Researcher: The target is a ProQ/FINO family protein from Providencia alcalifaciens.

Target sequence: MSLEEAIAVLSEYSPNLFPNGQLRPMAIGTRGALFADKKEQELSISYKKIKRCLAAISHSVKYRTTIMPDAVRFDKDGQPSGVVTELDVADTLKRIQKLAK

Starting nanobody: QVQLVESGGRLVQTGGSLRLSCAASGDTFSIRAIGWFRQAPGKEREFVAAIFWSTGSPYYADSVAGRFTISRDNAKNTVALQMNSLKPEDTAIYYCAAKGLDSSGNPEIYWGQGTQVTVSS

Modelled complex:
């Protein structure tokens, strides 16, 4: 699944997670919040597809570039929910193996 | 925009030491973290070390922990990588990289051109 495809799928069901398709740090617990929405709203997207979309996004270089020290994390409703820590940034740096051209 | 220039790469013997330097210029107030990556022939680029701009906190790859030290120089716009106990597997092009914001305030990674480090047996 491509990054662009994953963003489009999640934006259909949670339009405030990435406004205008622009990646930014997600709140801790976003997967659980999206799972709860699927269950409570009886959304047609599967739990497996939600996980695939989140994996494609979180593993992408583009998303990992947004993980900046003290950047605000946003929940699925677009509200501030936590901040990126130095350990978060260090972990994303350790995972960059392929650079964007 | 941020420009990064590496220096200090050269040929050294196994067990030797080397100090790399990275000079940052341009919109340096936008920098949040700066560090080093390396790329050996036929391999993917890998993380080596990073230092956070405001706190000075260092972070290292497991393969270099205890041997390499990243530090911020007195000028505050330069970062050094002290490499001790060098091994042939440390042979690579070393790239300076910075995480910062572009002119629109969007997250970005900036890269230097690289400096060659060669460790002979």
């Amino acid at each position: 699944m491509s990054l662009e495809e994953a963003i489009a799928v999640l934006s259909e069901y949670s339009p405030n997670l990435f406004p205008n398709g622009q990646l930014r740090p997600m709140a801790i617990g976003t997967r659980g919040a999206l799972f709860a929405d699927k269950k409570e709203q009886e959304l047609s997207i599967s739990y497996k597809k939600i996980k695939r979309c989140l994996a494609a996004i979180s593993h992408s270089v583009k998303y990992r570039t947004t993980i900046m020290p003290d950047a605000v994390r946003f929940d699925k409703d677009g509200q501030p929910s936590g901040v990126v820590t130095e350990l978060d940034v260090a972990d994303t740096l350790k995972r960059i193996q392929k650079l964007a051209k | 925009q941020v420009q990064l220039v590496e220096s200090g790469g050269r040929l050294v013997q196994t067990g030797g030491s080397l100090r790399l330097s990275c000079a940052a210029s341009g919109d340096t107030f936008s920098i949040r973290a700066i560090g080093w990556f390396r790329q050996a022939p036929g391999k993917e680029r890998e993380f080596v070390a990073a230092i956070f701009w405001s706190t000075g906190s260092p972070y290292y790859a497991d393969s270099v922990a205890g041997r390499f030290t990243i530090s911020r120089d007195n000028a505050k716009n330069t970062v050094a990588l002290q490499m001790n106990s060098l091994k042939p597997e440390d042979t690579a092009i070393y790239y300076c990289a910075a995480k910062g914001l572009d002119s629109s305030g969007n997250p970005e990674i900036y890269w230097g051109q690289g400096t060659q480090v060669t460790v002979s047996s």

Modeller: All structures and binding effects here are computed, not measured.

Researcher: Numbering sequentially along each chain, the first substitution is L101V in the binder's CDR3, where leucine grazes the target's Met68. What happens?

Modeller: It is predicted to weaken binding. The mutant has no reliable bound pose, so its contacts are unknown, but the shorter valine may fall out of reach of the methionine.

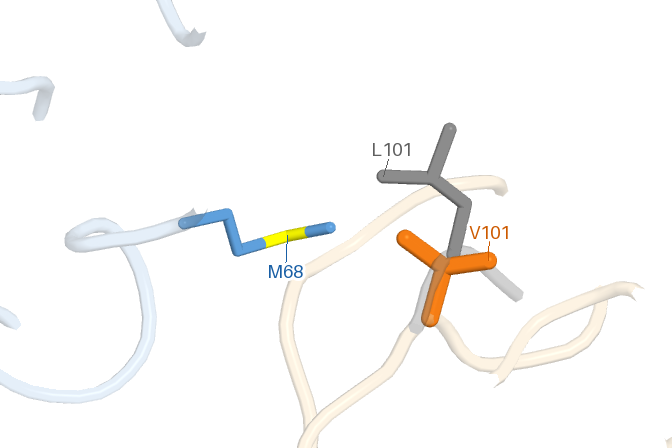
L101V near target Met68, with the old side chain gray, the new one orange and the target blue. Here and below, any dashes link polar atoms that lie close in one sampled model; some don't hold up in repeat predictions, and the text doesn't count them.

Researcher: What about A33V in CDR1? That alanine makes no lasting contact with the target.

Modeller: This is expected to help, and the mutant becomes the baseline. Valine lightly touches the target's Val89 and Leu93, so its extra methyl groups probably begin to fill a gap beside this hydrophobic helix face.

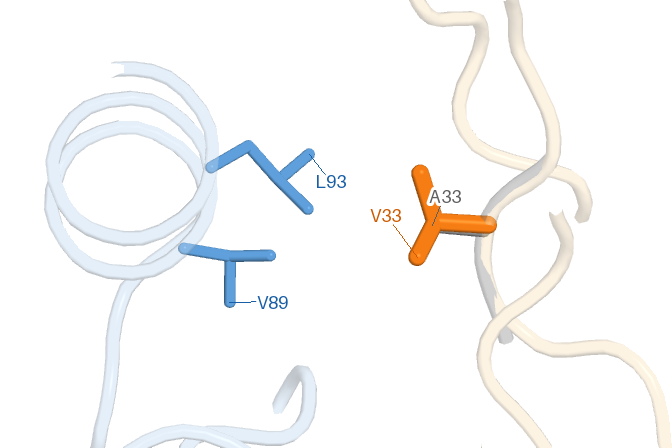
A33V with target Val89 and Leu93.

Researcher: P107S replaces a CDR3 proline resting against the target's Thr65, Thr66 and Met68.

Modeller: Binding is predicted to weaken sharply, and no dependable pose emerges. Proline restricts the backbone and offers a nonpolar ring, so serine may cost both loop shape and packing.

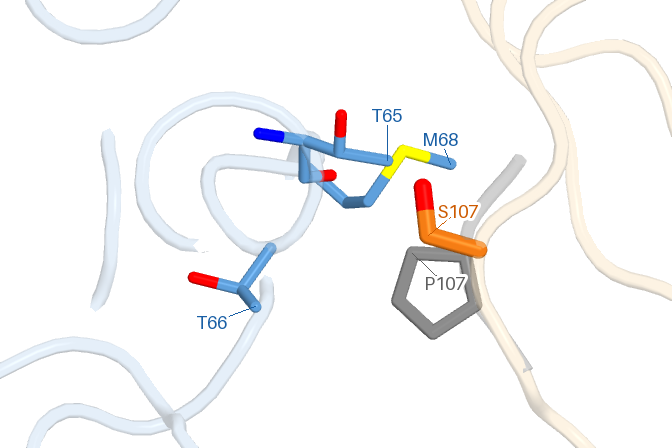
P107S overlaid on the earlier pose, with target Thr65, Thr66 and Met68.

Researcher: And K99E? This CDR3 lysine hydrogen-bonds to the target's backbone at Arg64 and Ile67, and lies against its Thr65 and Met68.

Modeller: That is expected to hurt badly. The placement is uncertain, but lysine can donate hydrogen bonds to backbone carbonyl oxygens, whereas negatively charged glutamate cannot and would probably repel them.

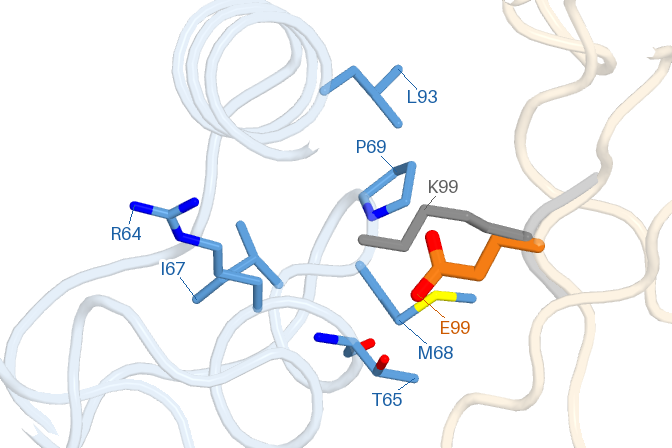
K99E overlaid on the earlier pose, near target Arg64, Thr65, Ile67 and Met68.

Researcher: In CDR2, Phe52 sits against the target's Pro69, Glu86 and Val89. How does F52L fare?

Modeller: It is predicted to weaken binding greatly, leaving no convincing pose. Leucine is also hydrophobic, which suggests that the shape of the side chain matters here.

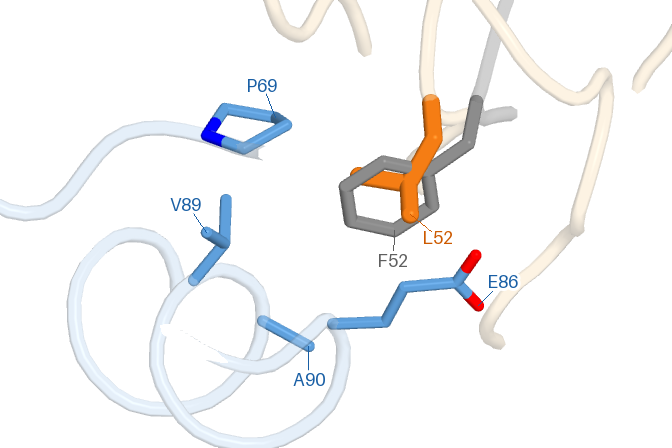
F52L with target Pro69, Glu86, Val89 and Ala90.

Researcher: F52R puts a positive charge in place of that same ring, next to the target's Glu86.

Modeller: Arginine is also expected to hurt severely, and the binder cannot be placed reliably. Any attraction to the glutamate may be outweighed by burying a charge beside the target's nonpolar Pro69 and Val89.

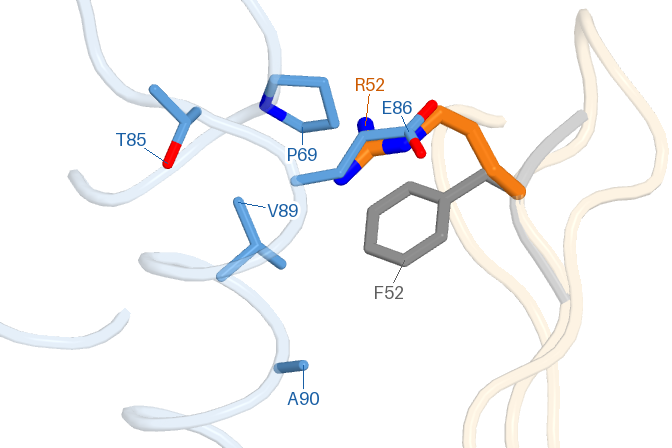
F52R overlaid on the earlier pose, near target Pro69, Glu86 and Val89.

Researcher: The next mutant combines F52H, Y59K, K99W and P107V. Besides the three familiar positions, it changes CDR2's Tyr59, which covers the target's Glu86, Leu87 and Ala90.

Modeller: Together they are predicted to weaken binding greatly. No clear pose results. Losing the lysine's hydrogen bonds and altering packing in two loops could both contribute, but no single substitution can be blamed.

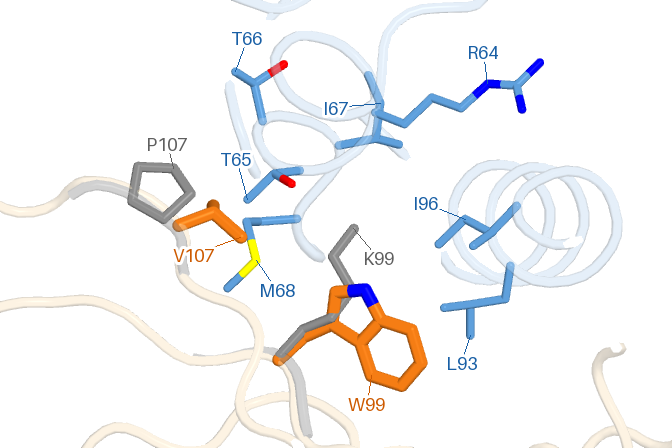
K99W and P107V overlaid on the earlier pose, near target Arg64 through Met68.

Researcher: G100E adds an acidic side chain in CDR3, where glycine just brushes the target's Met68.

Modeller: Predicted binding is about unchanged, so the baseline keeps glycine. Glutamate makes the same faint contact, and the binder's Val33 gains packing against the target's Pro69. The new charge seems tolerated without finding a partner.

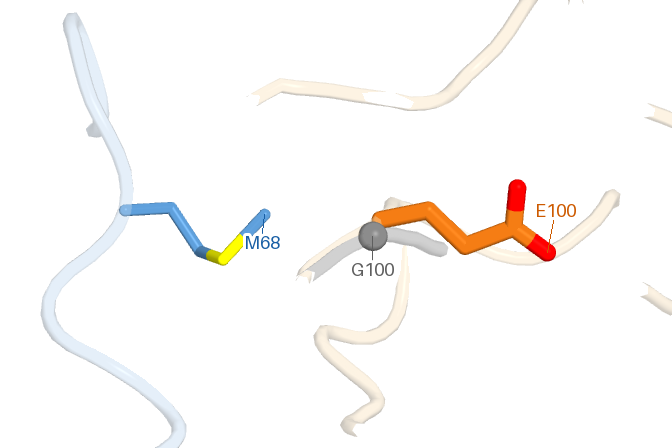
G100E with target Met68.

Researcher: What does R32S do? This CDR1 arginine leans on the target's Met68 and Pro69.

Modeller: It is expected to hurt a great deal, with no trustworthy pose. Arginine's long side chain probably serves as a packing surface for this target loop, which serine is too short to supply.

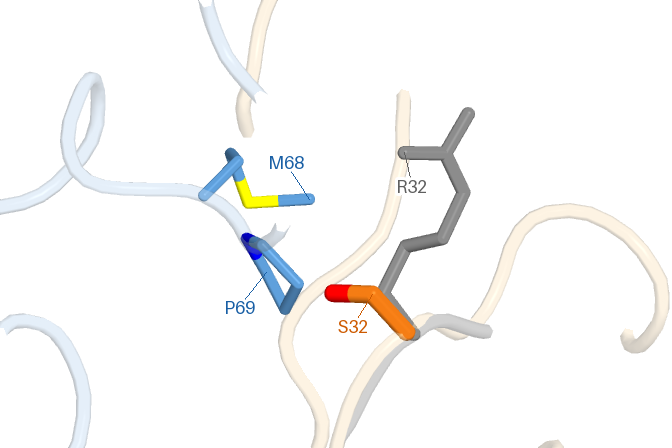
R32S overlaid on the earlier pose, with target Met68 and Pro69.

Researcher: T55P changes a CDR2 threonine that both touches and hydrogen-bonds to the target's Glu86.

Modeller: Proline is predicted to weaken binding sharply. The complex is poorly defined, but proline has neither a hydroxyl nor a backbone NH to offer the glutamate, and it may also distort the loop.

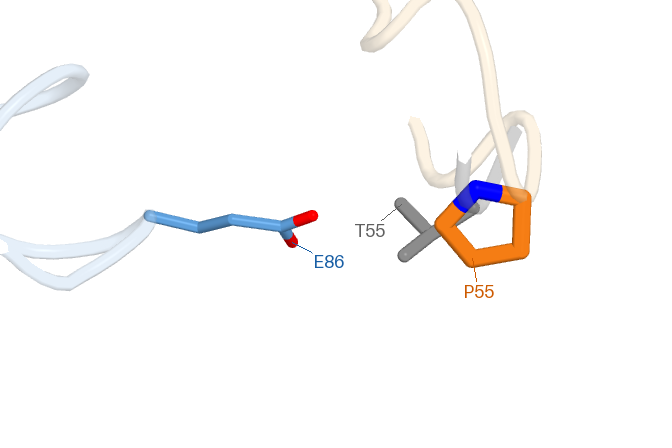
T55P overlaid on the earlier pose, with target Glu86.

Researcher: Now take R32H, F52W, T55R and P107G together. The original residues span the target's Thr65, Thr66, Met68, Pro69, Glu86 and Val89.

Modeller: The set is expected to hurt badly and gives no credible pose. Tryptophan might crowd its site and glycine might loosen CDR3, though the individual effects cannot be separated.

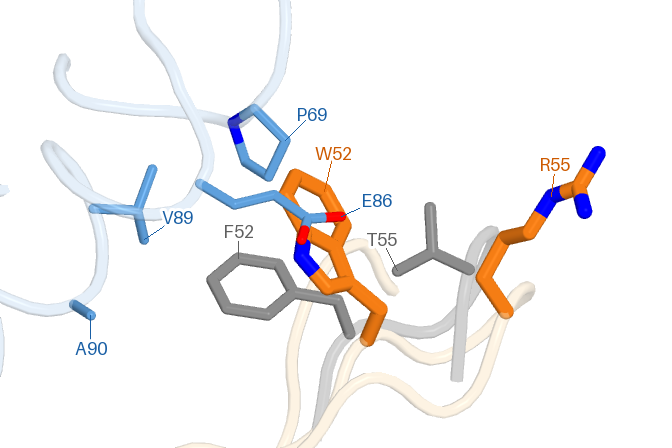
F52W and T55R overlaid on the earlier pose, near target Pro69, Glu86 and Val89.

Researcher: L101Y returns to the CDR3 leucine that skims the target's Met68.

Modeller: This one is predicted to strengthen binding, and it joins A33V in the baseline. Tyrosine turns the glancing contact into real packing. Aromatic rings pair well with methionine, and a need for reach would also fit the result with valine.

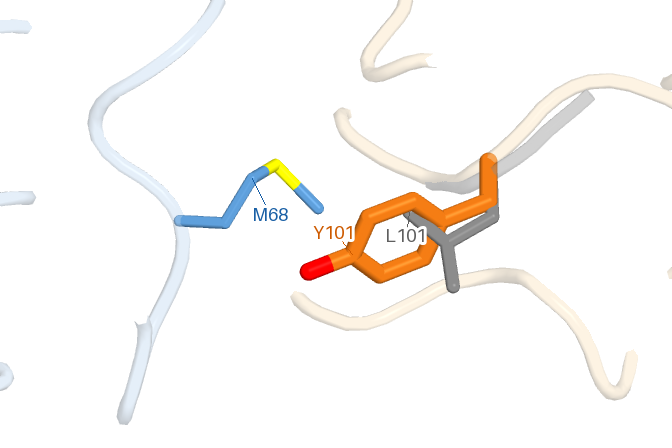
L101Y with target Met68.

Researcher: What of A50E, F52L, T55L and G100V? The binder's Ala50, in CDR2, and Gly100 graze the target's Leu93 and Met68 respectively, while the other two both meet its Glu86.

Modeller: Binding is predicted to weaken greatly, and the pose is unresolved. F52L is already unfavorable alone. Removing threonine's hydroxyl and putting a charge beside a target leucine may add to the cost.

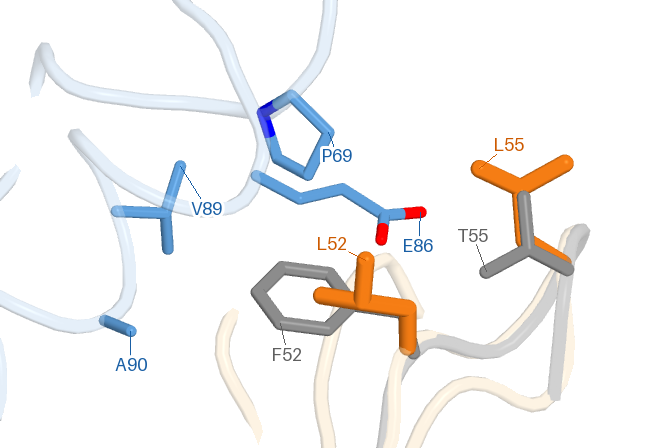
F52L and T55L overlaid on the earlier pose, near target Pro69, Glu86 and Val89.

Researcher: P107R puts a long, charged side chain where proline meets the target's Thr65, Thr66 and Met68.

Modeller: It is expected to hurt severely, with no settled placement. Since small serine and large arginine both fare poorly, proline's compact, rigid ring is probably what suits this spot.

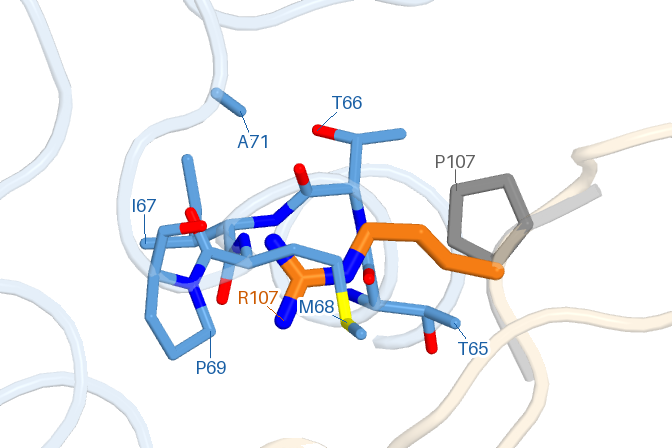
P107R overlaid on the earlier pose, near target Thr65, Thr66 and Met68.

Researcher: Another mutant carries R32F, F52Y, P107H and E108N. The first three replace residues surrounding the target's Met68 and Pro69, and CDR3's Glu108 brushes the target's Thr65.

Modeller: These are predicted to weaken binding sharply. Without a reliable pose, contacts cannot explain why, although losing the proline is a plausible contributor given the single substitutions there.

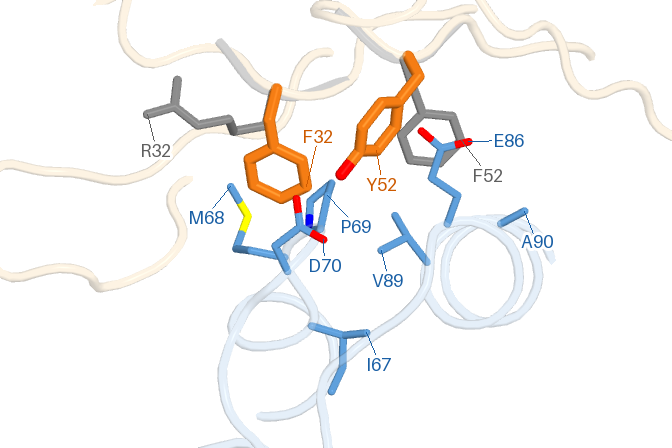
F52Y and R32F overlaid on the earlier pose, near target Met68, Pro69, Glu86 and Val89.

Researcher: How about F52I, S54R, E108G and I109L? In CDR2, Phe52 meets the target's Pro69, Glu86 and Val89, while Ser54 has no steady partner. In CDR3, Glu108 grazes the target's Thr65 and Ile109 rests against it.

Modeller: The combination is expected to help, and all four enter the baseline. The new Arg54 forms a salt bridge with the target's Asp70, and Ile52 keeps the target's Pro69 and Glu86 but loses its Val89. Gly108 lightly touches target Thr65 and Met68, as Leu109 does target Val61, Thr65 and Ile96.

Elsewhere in the binder, Val33 now nestles against target Pro69 and Val89, Tyr59 gains a hydrogen bond to target Glu86, and Arg32 and Pro107 lose their packing against target Met68. The salt bridge may drive the gain, but nothing isolates it. Isoleucine could fit position 52 better than leucine, or the other substitutions could be compensating for it.

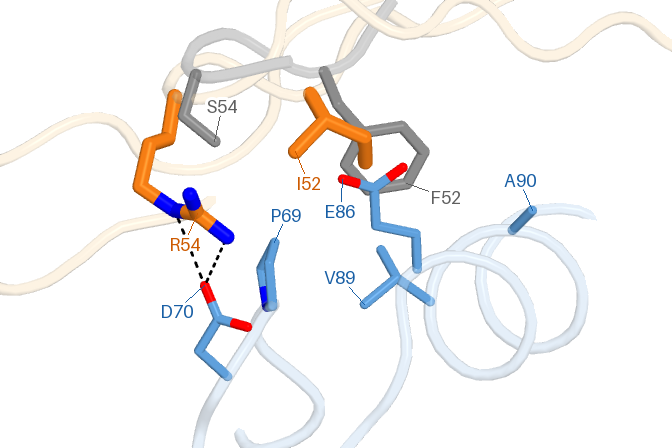
F52I and S54R with target Pro69, Asp70, Glu86 and Val89.

Researcher: On this baseline, the binder's Arg32 packs only against the target's Pro69. What does R32F do alone?

Modeller: It is predicted to weaken binding greatly, and no firm pose appears. Neither serine nor phenylalanine stands in for arginine, so its length, flexibility or charge may matter more than bulk. The target's Asp70 could favor a positive neighbor.

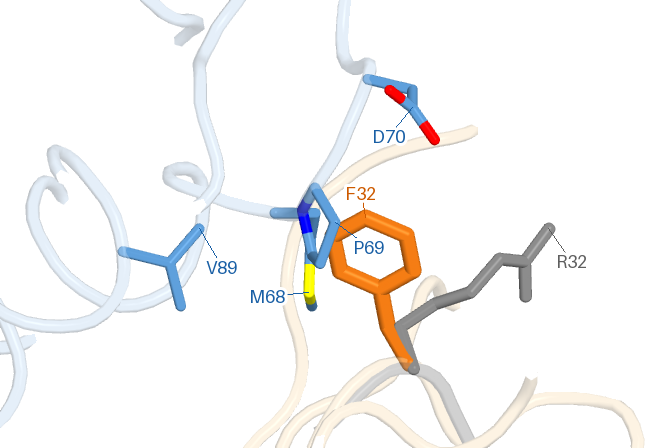
R32F overlaid on the earlier pose, near target Met68, Pro69 and Asp70.

Researcher: Consider I52F, K99R, Y101R and P107F. This restores phenylalanine by the target's Pro69 and Glu86, and changes three CDR3 residues touching the target from Arg64 to Met68.

Modeller: That mutant is expected to hurt badly, and its contacts are uncertain. Arginine keeps lysine's charge but may not match its hydrogen-bond geometry. The tyrosine and proline rings also go, so the cause stays open.

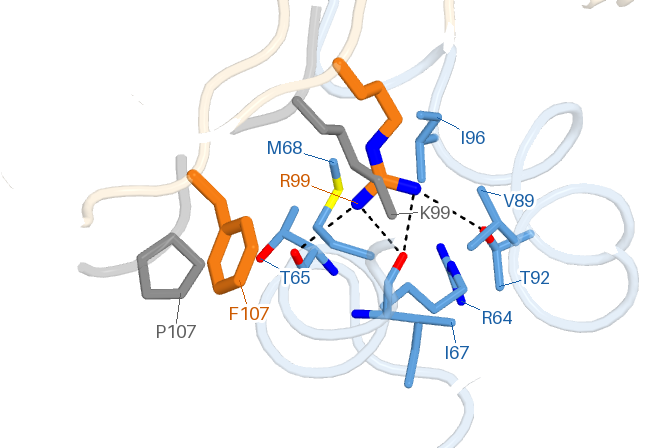
K99R and P107F with target Arg64, Thr65, Ile67 and Met68.

Researcher: And R32Y, I52Q, G100F and L109S? The binder's Arg32 and Ile52 share the target's Pro69, while Gly100 skims target Met68 and Leu109 skims target Val61, Thr65 and Ile96.

Modeller: Binding is predicted to weaken severely, without a dependable pose. Losing the arginine and making two hydrophobic positions polar are plausible causes, though they cannot be told apart.

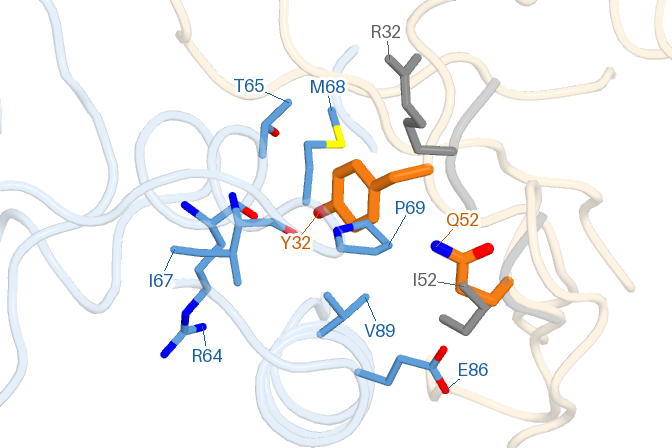
I52Q and R32Y overlaid on the earlier pose, near target Met68, Pro69, Glu86 and Val89.

Researcher: Which design comes out best overall?

Modeller: The one carrying A33V, F52I, S54R, L101Y, E108G and I109L. It is predicted to bind far more strongly than the starting nanobody, and its interface is modelled with confidence.

Final sequence: QVQLVESGGRLVQTGGSLRLSCAASGDTFSIRVIGWFRQAPGKEREFVAAIIWRTGSPYYADSVAGRFTISRDNAKNTVALQMNSLKPEDTAIYYCAAKGYDSSGNPGLYWGQGTQVTVSS

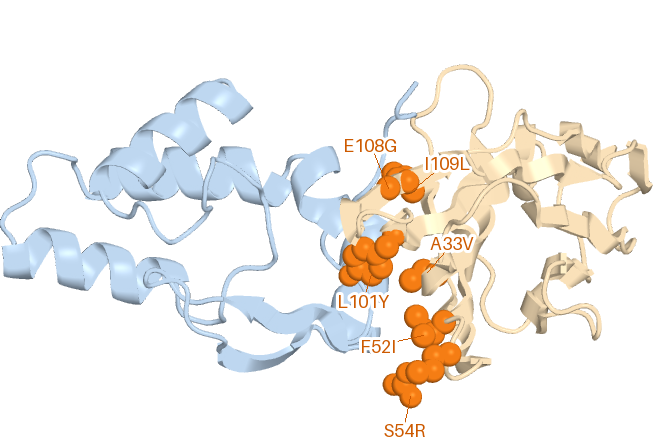
The final complex, with the target pale blue, the binder pale orange and the side chains that differ from the start as orange spheres.

Researcher: So what does this target want from a binder?

Modeller: The predictions favor close packing around the target's Met68 and Pro69, flanked by well-placed polar groups. The binder's Tyr101 lays a ring on the methionine, while its Arg32, Val33 and Ile52 surround the proline. Its Pro107 sets a rigid ring against target Thr65 and Thr66, and its Lys99 donates hydrogen bonds to the neighboring target backbone.

In CDR2, the hydroxyl-bearing Thr55, Ser57 and Tyr59 hydrogen-bond to target Glu86, and the positive Arg54 pairs with target Asp70. The framework's Phe37 and Phe47 cover target Leu93 and its neighbors, while its Arg45 and Trp111 meet target Leu99, although no mutant tests those four.

The predictions disfavor replacing the binder's Arg32 or Pro107, reversing the charge at 99, putting proline at 55, shortening 101, or introducing leucine or arginine alone at 52. They favor keeping those anchors and adding complementary side chains where contact is faint or absent, as at binder positions 33, 101 and possibly 54.